The starting design was an antibody Fv directed at a group II intron maturase-specific domain-containing protein from Actinomycetes, and it sat against a largely helical face of that target. Every structure and outcome here was computed rather than measured, with each edit assessed by scoring the interface of a predicted complex.

Target sequence: MPRHTTLTLEDIARQANPVLRGWLAYFTVFYPSVVIPLCRRVDRILMHWARNKYKRLKCSNRRAYKWLQRVRESAPKLFAHWALRY

Starting design: VH: EVQLQQSGAELVRAGSSVKMSCKASGYTDDLQIINWVKQRPGQGLEWIGYIFSYNGDTKYNEKFKGKTTLTVDKSSSTAYMQLRSLTSEDSAVYFCARLDVSLFLQFHNYWGQGTTLTVSS VL: DISMTQGTSSLSARLGDRVTISCRASQDIRRYLNWYQQKPDGTVSLLIYYTSNLQSGVPSRFSGSGSGTDYSLTISTLEQEDIATYFCQQASSTTSTFGGGTKLEIK

Predicted starting complex, target first:
Amino acid sequence: MPRHTTLTLEDIARQANPVLRGWLAYFTVFYPSVVIPLCRRVDRILMHWARNKYKRLKCSNRRAYKWLQRVRESAPKLFAHWALRY
Amino acid sequence: EVQLQQSGAELVRAGSSVKMSCKASGYTDDLQIINWVKQRPGQGLEWIGYIFSYNGDTKYNEKFKGKTTLTVDKSSSTAYMQLRSLTSEDSAVYFCARLDVSLFLQFHNYWGQGTTLTVSS
Amino acid sequence: DISMTQGTSSLSARLGDRVTISCRASQDIRRYLNWYQQKPDGTVSLLIYYTSNLQSGVPSRFSGSGSGTDYSLTISTLEQEDIATYFCQQASSTTSTFGGGTKLEIK
């Protein structure tokens, strides 16, 4: 897993999306109640990455959360799991 | 390192109930799925059901719905399976299998050692 | 429910051989198929999930393929430690079922 912050968010999405699609396909049918908690876990990880990358977000989970929500609103297809409502 | 320890072998009389345990040691994630599987001597595997530790949601094989209750105690990282109205057909090894979803590309799937249940008449 | 048939209950092969174990579903399972290994001591482990995804720690000589109703597990170069019984499992509906198993022995 890339933890260093030289990658763009688009780079992260390109790497993650194939895995996310496979996970969603796997869990949606047999383990449906896992799906939304899993999506929220992925978003928390993106928030931690963003806090490490952007100085203005570093000290605030709330700012990182709001930032991620704005990204999702403006680019709802960037990450595969954002196709789900949660 | 995560290990699953299942409770010891049980010898019980027909008509009674038994409750067996599956305890995770080491790190445990709140997104654990605990599956239970039955194997009669010399036979294949039969899926019983699962419980999702996050919220306690369960799914059962219809064959086991009236026989089995799955629960979890998150504070002790222990899952339980209760079997009721035991018959000789319930004599088997019972496995628990934990699926943790580790971030980025790894499933952690661990099986317990099995609990042998013998039901006597 | 969906029945799973492993056409061969027992299979013998030589060390170094390429081995393929088949599994057939009674209806389309849309690649929701897992493979498990049970060693002679009774220990069970997941090898492959969702047809072709290798579980962490599983040797790369194992692979899975298939679609629709027909699936297979392949061991590219059979090793001594691969003596085991192999089960397929479908999880494409509200219930899950296992195949009857294929016992793999080395000549």

Residues are numbered sequentially along each chain, not by an antibody scheme, and those marked heavy or light belong to the binder.

The Fv gathered around the target's aromatic Tyr26, Phe27, Phe30 and Tyr31. CDR-H3 covered the first two, while target Phe30 lay among heavy Trp47, Tyr50 and Lys59 and light Ala91 and Ser96. Heavy Ile33 and Asn35 met target Tyr31. Further along, heavy Phe52 rested on target Ser33, Val34 and Pro37, and heavy Asp29 and Asp30 formed salt bridges with target Arg41. This design was the first baseline.

## Variant 1: heavy 107

Leucine in place of heavy Phe107 left computed binding about level. In CDR-H3, the phenylalanine had touched target Trp23, Tyr26 and Phe27, and the smaller leucine kept the latter two. A nonpolar side chain covering that pair seemed sufficient, with or without a ring. The edit was not kept.

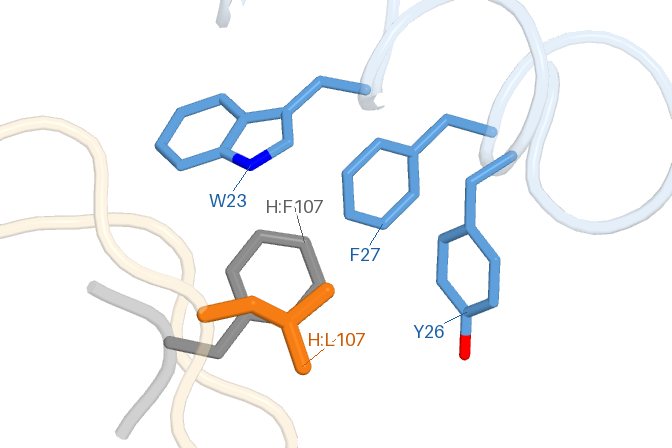
Leucine (orange) in place of heavy Phe107 (gray), with target Trp23, Tyr26 and Phe27 in blue. Each close-up shows one of several predicted models, with close polar atoms joined by dashes; the text goes by what most predictions agree on, which may be fewer bonds.

## Variant 2: heavy 52 and light 96

With histidine in place of heavy Phe52 and glycine in place of light Ser96, the modelled interface deteriorated. The histidine, in CDR-H2, made a hydrogen bond to target Ser33 and stayed on Val34 but lost Pro37. The glycine, in CDR-L3, gave up most of serine's contact with target Phe30. Either loss of packing could have been responsible, and both edits were dropped.

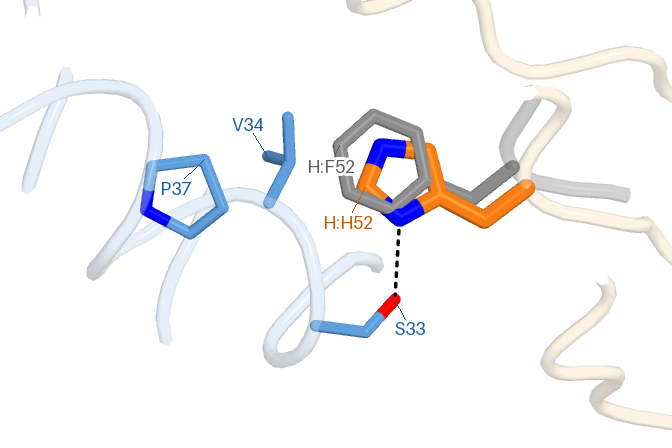
Histidine in place of heavy Phe52, beside target Ser33, Val34 and Pro37.

## Variant 3: light 91

Isoleucine in place of light Ala91 was predicted to stabilize the complex. From CDR-L3, alanine had reached only target Phe30, whereas isoleucine touched Tyr26 as well. Nearby, light Asn34 gained a hydrogen bond to target Tyr26, and heavy Leu99 met target Tyr31. The larger hydrophobic side chain probably filled spare room between the aromatic rings. This variant became the baseline.

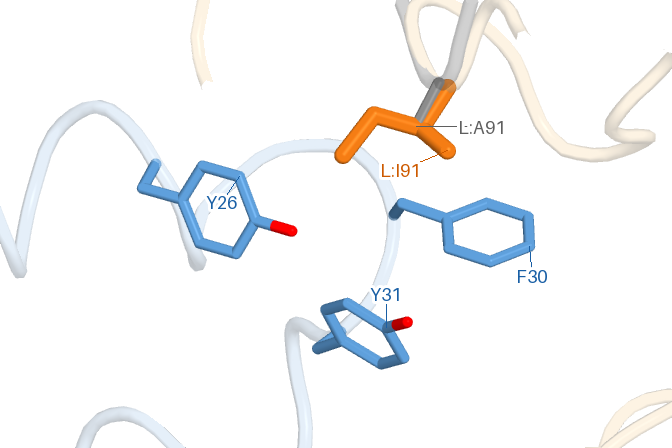
Isoleucine in place of light Ala91, with target Tyr26, Phe30 and Tyr31.

## Variant 4: heavy 33

Tryptophan in place of heavy Ile33 sent computed binding sharply down. The CDR-H1 isoleucine had fitted against target Phe27, Tyr31 and Val34. The variant could not be placed reliably on the target, so its contacts were unknown, but an indole may simply be too bulky for this spot. Isoleucine stayed.

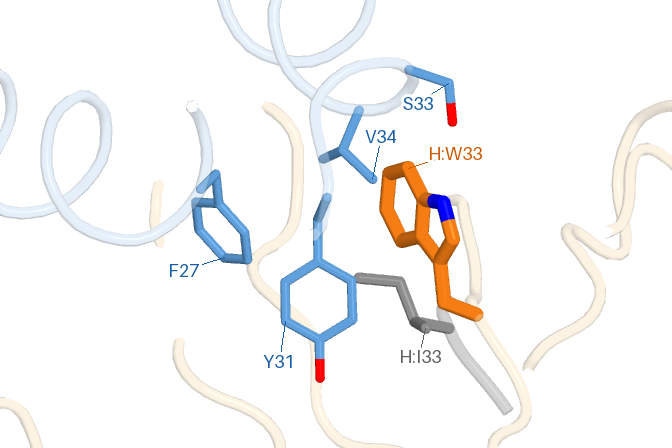
Tryptophan in place of heavy Ile33, overlaid on the baseline pose with target Phe27, Tyr31, Ser33 and Val34.

## Variant 5: heavy 30 and 52

A variant with tyrosine in place of heavy Asp30 and tyrosine in place of heavy Phe52 underperformed badly in silico. No trustworthy binding arrangement emerged. The first edit removed a charge that had paired with target Arg41, and the second added a hydroxyl to the ring lying on target Ser33, Val34 and Pro37. Their effects could not be separated, and neither was kept.

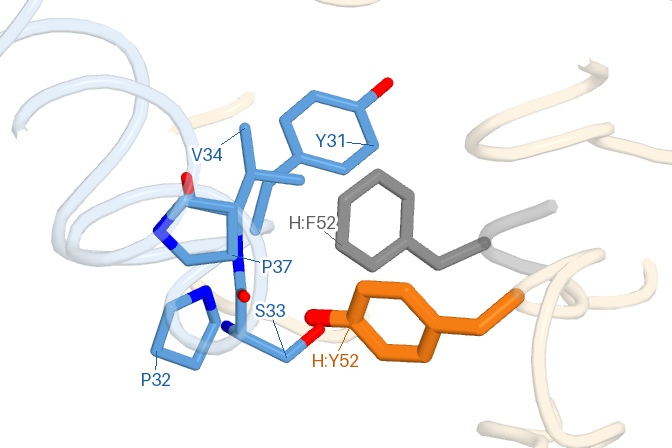
Tyrosine in place of heavy Phe52, overlaid on the baseline pose near target Ser33, Val34 and Pro37.

## Variant 6: heavy 50 and light 49

Phenylalanine in place of heavy Tyr50, together with proline in place of light Tyr49, was inferior by the score. The CDR-H2 phenylalanine still lay against target Phe30 and Tyr31 but, lacking a hydroxyl, lost the hydrogen bond to the Phe30 backbone. The proline preserved contact with target Tyr26, though prolines often fit poorly in framework strands. Either edit may have carried the cost, which a new contact between heavy Leu105 and target Val19 did not offset. The baseline stood.

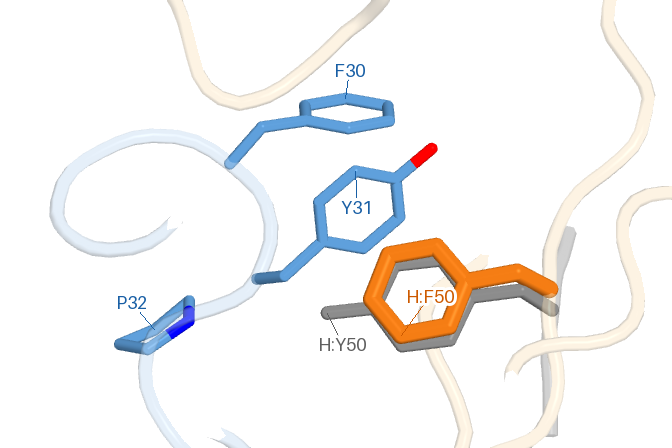
Phenylalanine in place of heavy Tyr50, with target Phe30, Tyr31 and Pro32.

## Variant 7: heavy 104

Glutamate in place of heavy Phe104 made little difference to the modelled interface. In the baseline, this CDR-H3 ring only grazed target Met1, Val19 and Trp23, and the glutamate found no consistent partner. The position appeared peripheral enough to accept a charge. The edit was set aside.

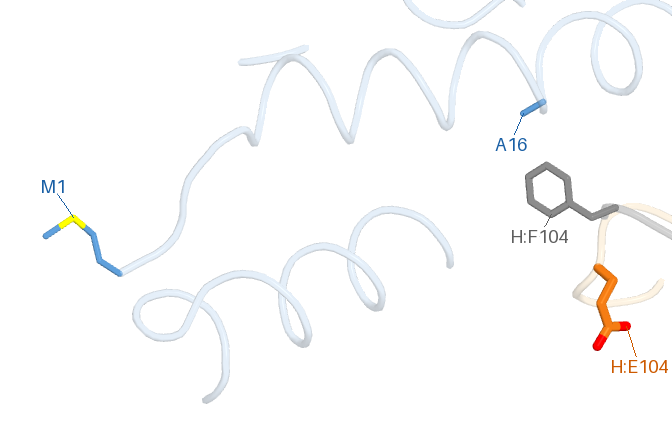
Glutamate in place of heavy Phe104, with target Met1 and Ala16.

## Variant 8: heavy 103

Isoleucine in place of heavy Leu103 performed much like the baseline in silico. The CDR-H3 side chain exchanged its contact with target Ile45 for one with Arg41, a helical turn away. The two isomers are alike in size and hydrophobicity, so this was plausibly an even trade. Leucine was retained.

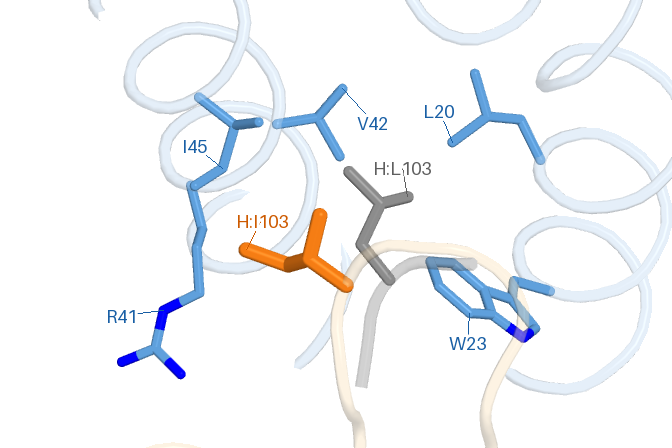
Isoleucine in place of heavy Leu103, near target Trp23, Arg41, Val42 and Ile45.

## Variant 9: heavy 50 and light 32

With tryptophan in place of heavy Tyr50 and leucine in place of light Tyr32, the modelled interface improved. Tryptophan, which like tyrosine can donate a hydrogen bond, kept the bond to the backbone of target Phe30 and extended the packing from Phe30 and Tyr31 to Ser33. In CDR-L1, leucine stayed on target Tyr26 but gave up tyrosine's contact with Val29 and its hydrogen bond to the Ala25 backbone.

Elsewhere, light Asn34 settled against target Tyr26 and light Tyr50 against target Gly22, while heavy Ile33 lost target Phe27. The broader ring with its hydrogen bond intact was a plausible source of the gain, but neither edit was tested alone. Both joined light Ile91 in the new baseline.

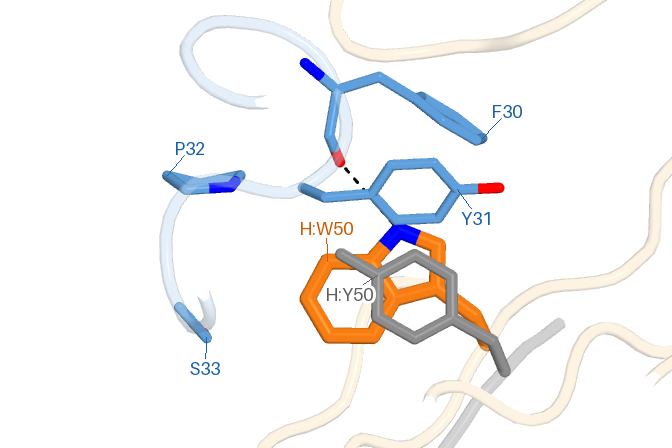
Tryptophan in place of heavy Tyr50, with target Phe30, Tyr31, Pro32 and Ser33.

## Variant 10: light 91

Methionine in place of light Ile91 lowered computed binding. It kept target Tyr26 and Phe30 and even added Tyr31, but the surrounding contacts shifted. Heavy Leu99 traded target Tyr31 for Trp23, heavy Trp50 lost target Ser33, and heavy Leu103 lost target Trp23, while heavy Leu105 gained target Ala16 and Val42. Branched isoleucine may fill a space that alanine leaves open without displacing neighbours as the longer, more flexible methionine could. Isoleucine remained.

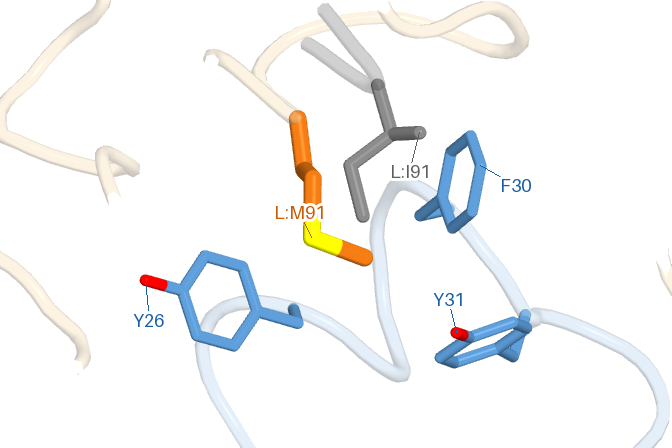
Methionine in place of light Ile91, with target Tyr26, Phe30 and Tyr31.

## Variant 11: heavy 52 and light 96

Tyrosine in place of heavy Phe52 and asparagine in place of light Ser96 were together predicted to destabilize the complex severely. Asparagine touched target Phe30 as serine had. The tyrosine kept only target Val34, losing Ser33 and Pro37, and heavy Trp50 and Tyr54 lost those same target residues, respectively. A new hydrogen bond from the heavy Val101 backbone to target Arg41 did not compensate. The pattern suggested that the added hydroxyl unseated CDR-H2, although asparagine may have contributed. Both edits were discarded.

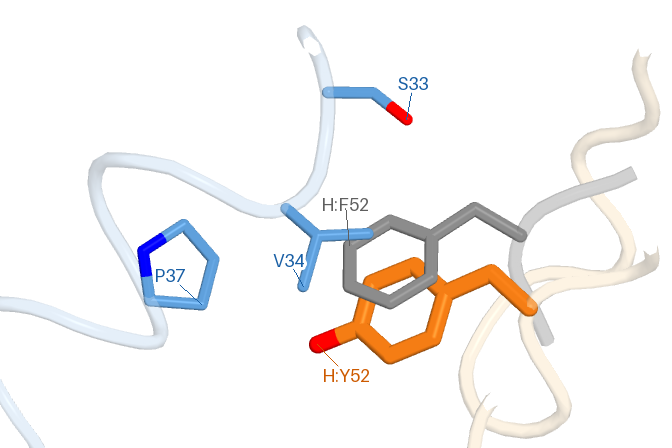
Tyrosine in place of heavy Phe52, beside target Ser33, Val34 and Pro37.

## Variant 12: heavy 101

Tryptophan in place of heavy Val101 was roughly equal to the baseline by the score. Valine had touched target Phe27 and Leu38 from CDR-H3, and the indole added Trp23 and Val34. Meanwhile, heavy Leu103 came away from target Trp23, Val42 and Ile45, so packing gained at one point in the loop was apparently lost at another. The edit was not adopted.

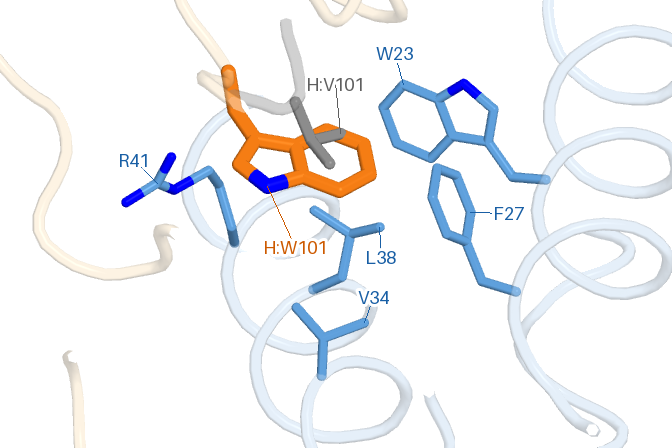
Tryptophan in place of heavy Val101, with target Trp23, Phe27, Val34 and Leu38.

## Variant 13: heavy 101 and light 91

With tyrosine in place of heavy Val101 and alanine in place of light Ile91, computed binding fell steeply. The predicted complex was too uncertain for contacts to be read. Valine had covered target Phe27 and Leu38, and isoleucine had spanned target Tyr26 and Phe30. Undoing the earlier isoleucine edit probably hurt, but the starting design had docked with alanine there, so the reversal alone might not explain so large a drop. The baseline was unchanged.

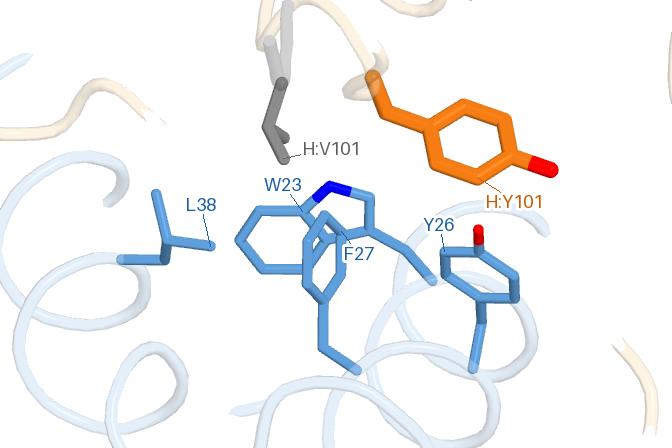
Tyrosine in place of heavy Val101, with target Trp23, Tyr26, Phe27 and Leu38.

## Variant 14: heavy 52

Valine in place of heavy Phe52 was far inferior by the score. It reached target Val34 but not Ser33 or Pro37. Contacts also shifted further off: heavy Asp30 lost its salt bridge to target Arg41, which gained a hydrogen bond to the heavy Val101 backbone, and heavy Leu103 left target Trp23 and Val42. This single edit isolated the value of the phenylalanine, which was kept. A flat, wholly nonpolar ring seemed necessary to span the patch, consistent with the histidine and tyrosine variants.

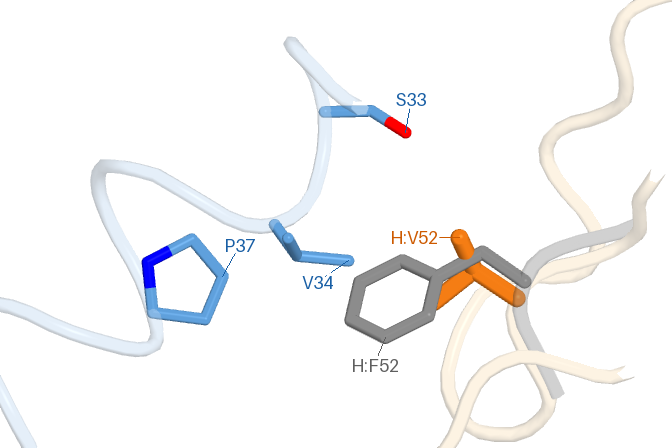
Valine in place of heavy Phe52, beside target Ser33, Val34 and Pro37.

## Variant 15: heavy 33 and light 93

Glutamate in place of heavy Ile33, paired with glutamate in place of light Ser93, greatly underperformed in silico. The prediction gave no dependable placement of the Fv. Isoleucine had pressed against target Tyr31 and Val34, whereas the CDR-L3 serine only brushed target Val29 and Phe30. Burying a charge at the heavy-chain site was the likelier cause, though unproven. Neither edit was carried forward.

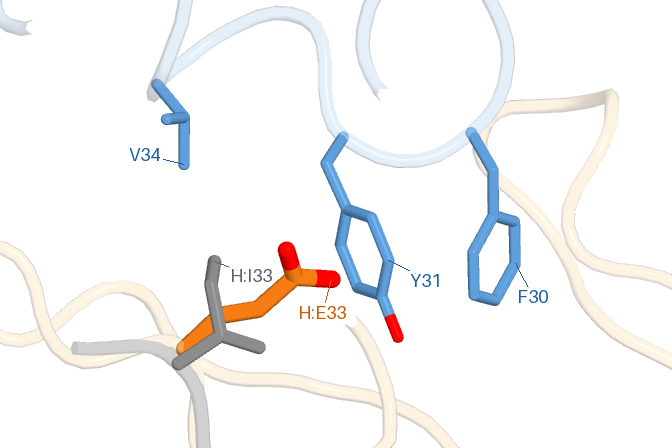
Glutamate in place of heavy Ile33, overlaid on the baseline pose with target Phe30, Tyr31 and Val34.

## Variant 16: heavy 101

With isoleucine in place of heavy Val101, computed binding held about steady. The side chain stayed on target Phe27 and swapped Leu38 for Val34. As with tryptophan, extra bulk seemed to redistribute packing without a net benefit, and valine stayed.

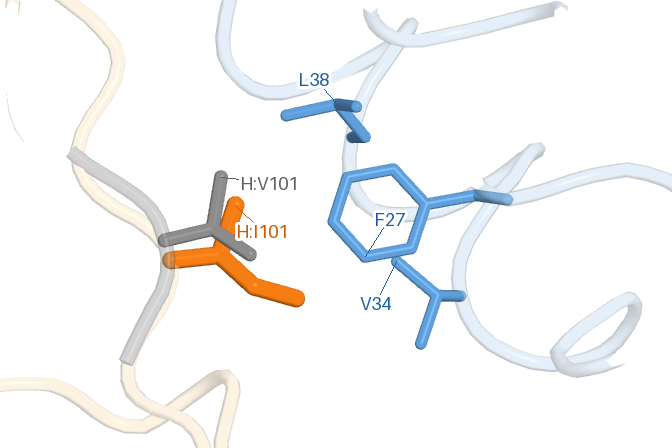
Isoleucine in place of heavy Val101, with target Phe27, Val34 and Leu38.

## The final design and what the predictions favor

The best design was variant 9, carrying isoleucine in place of light Ala91, tryptophan in place of heavy Tyr50 and leucine in place of light Tyr32. It far outperformed the starting design in silico, and its interface was predicted with confidence.

Final design: VH: EVQLQQSGAELVRAGSSVKMSCKASGYTDDLQIINWVKQRPGQGLEWIGWIFSYNGDTKYNEKFKGKTTLTVDKSSSTAYMQLRSLTSEDSAVYFCARLDVSLFLQFHNYWGQGTTLTVSS VL: DISMTQGTSSLSARLGDRVTISCRASQDIRRLLNWYQQKPDGTVSLLIYYTSNLQSGVPSRFSGSGSGTDYSLTISTLEQEDIATYFCQQISSTTSTFGGGTKLEIK

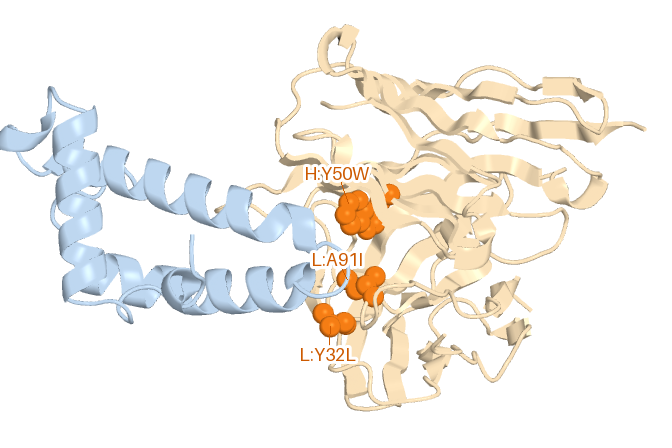
The whole final complex, with the target in pale blue, the binder in pale orange and the side chains that differ from the start as orange spheres.

The predictions favored closely fitted hydrophobic side chains around the target's aromatic cluster. Isoleucine at light 91, spanning target Tyr26 and Phe30, did better than alanine or methionine. At heavy 50, the favored design had a broad aromatic able to hydrogen bond to the target Phe30 backbone, though this was tested only alongside leucine at light 32. Heavy 52 did best as phenylalanine across target Ser33, Val34 and Pro37, and heavy 33 as a compact aliphatic against target Tyr31 and Val34. Polar contacts completed the modelled interface: heavy Asp29 and Asp30 with target Arg41, heavy Asn35 with target Tyr31, heavy Asp57 with target Ser33, and light Asn34 with target Tyr26.

Single edits at heavy 101, 103, 104 and 107 were tolerated but brought no predicted gain. The predictions argued against great bulk at heavy 33 and a small side chain at heavy 52. On the weaker evidence of paired edits, they also discouraged a charge at heavy 33, a polar ring at heavy 52 and the loss of the hydrogen bond donor at heavy 50.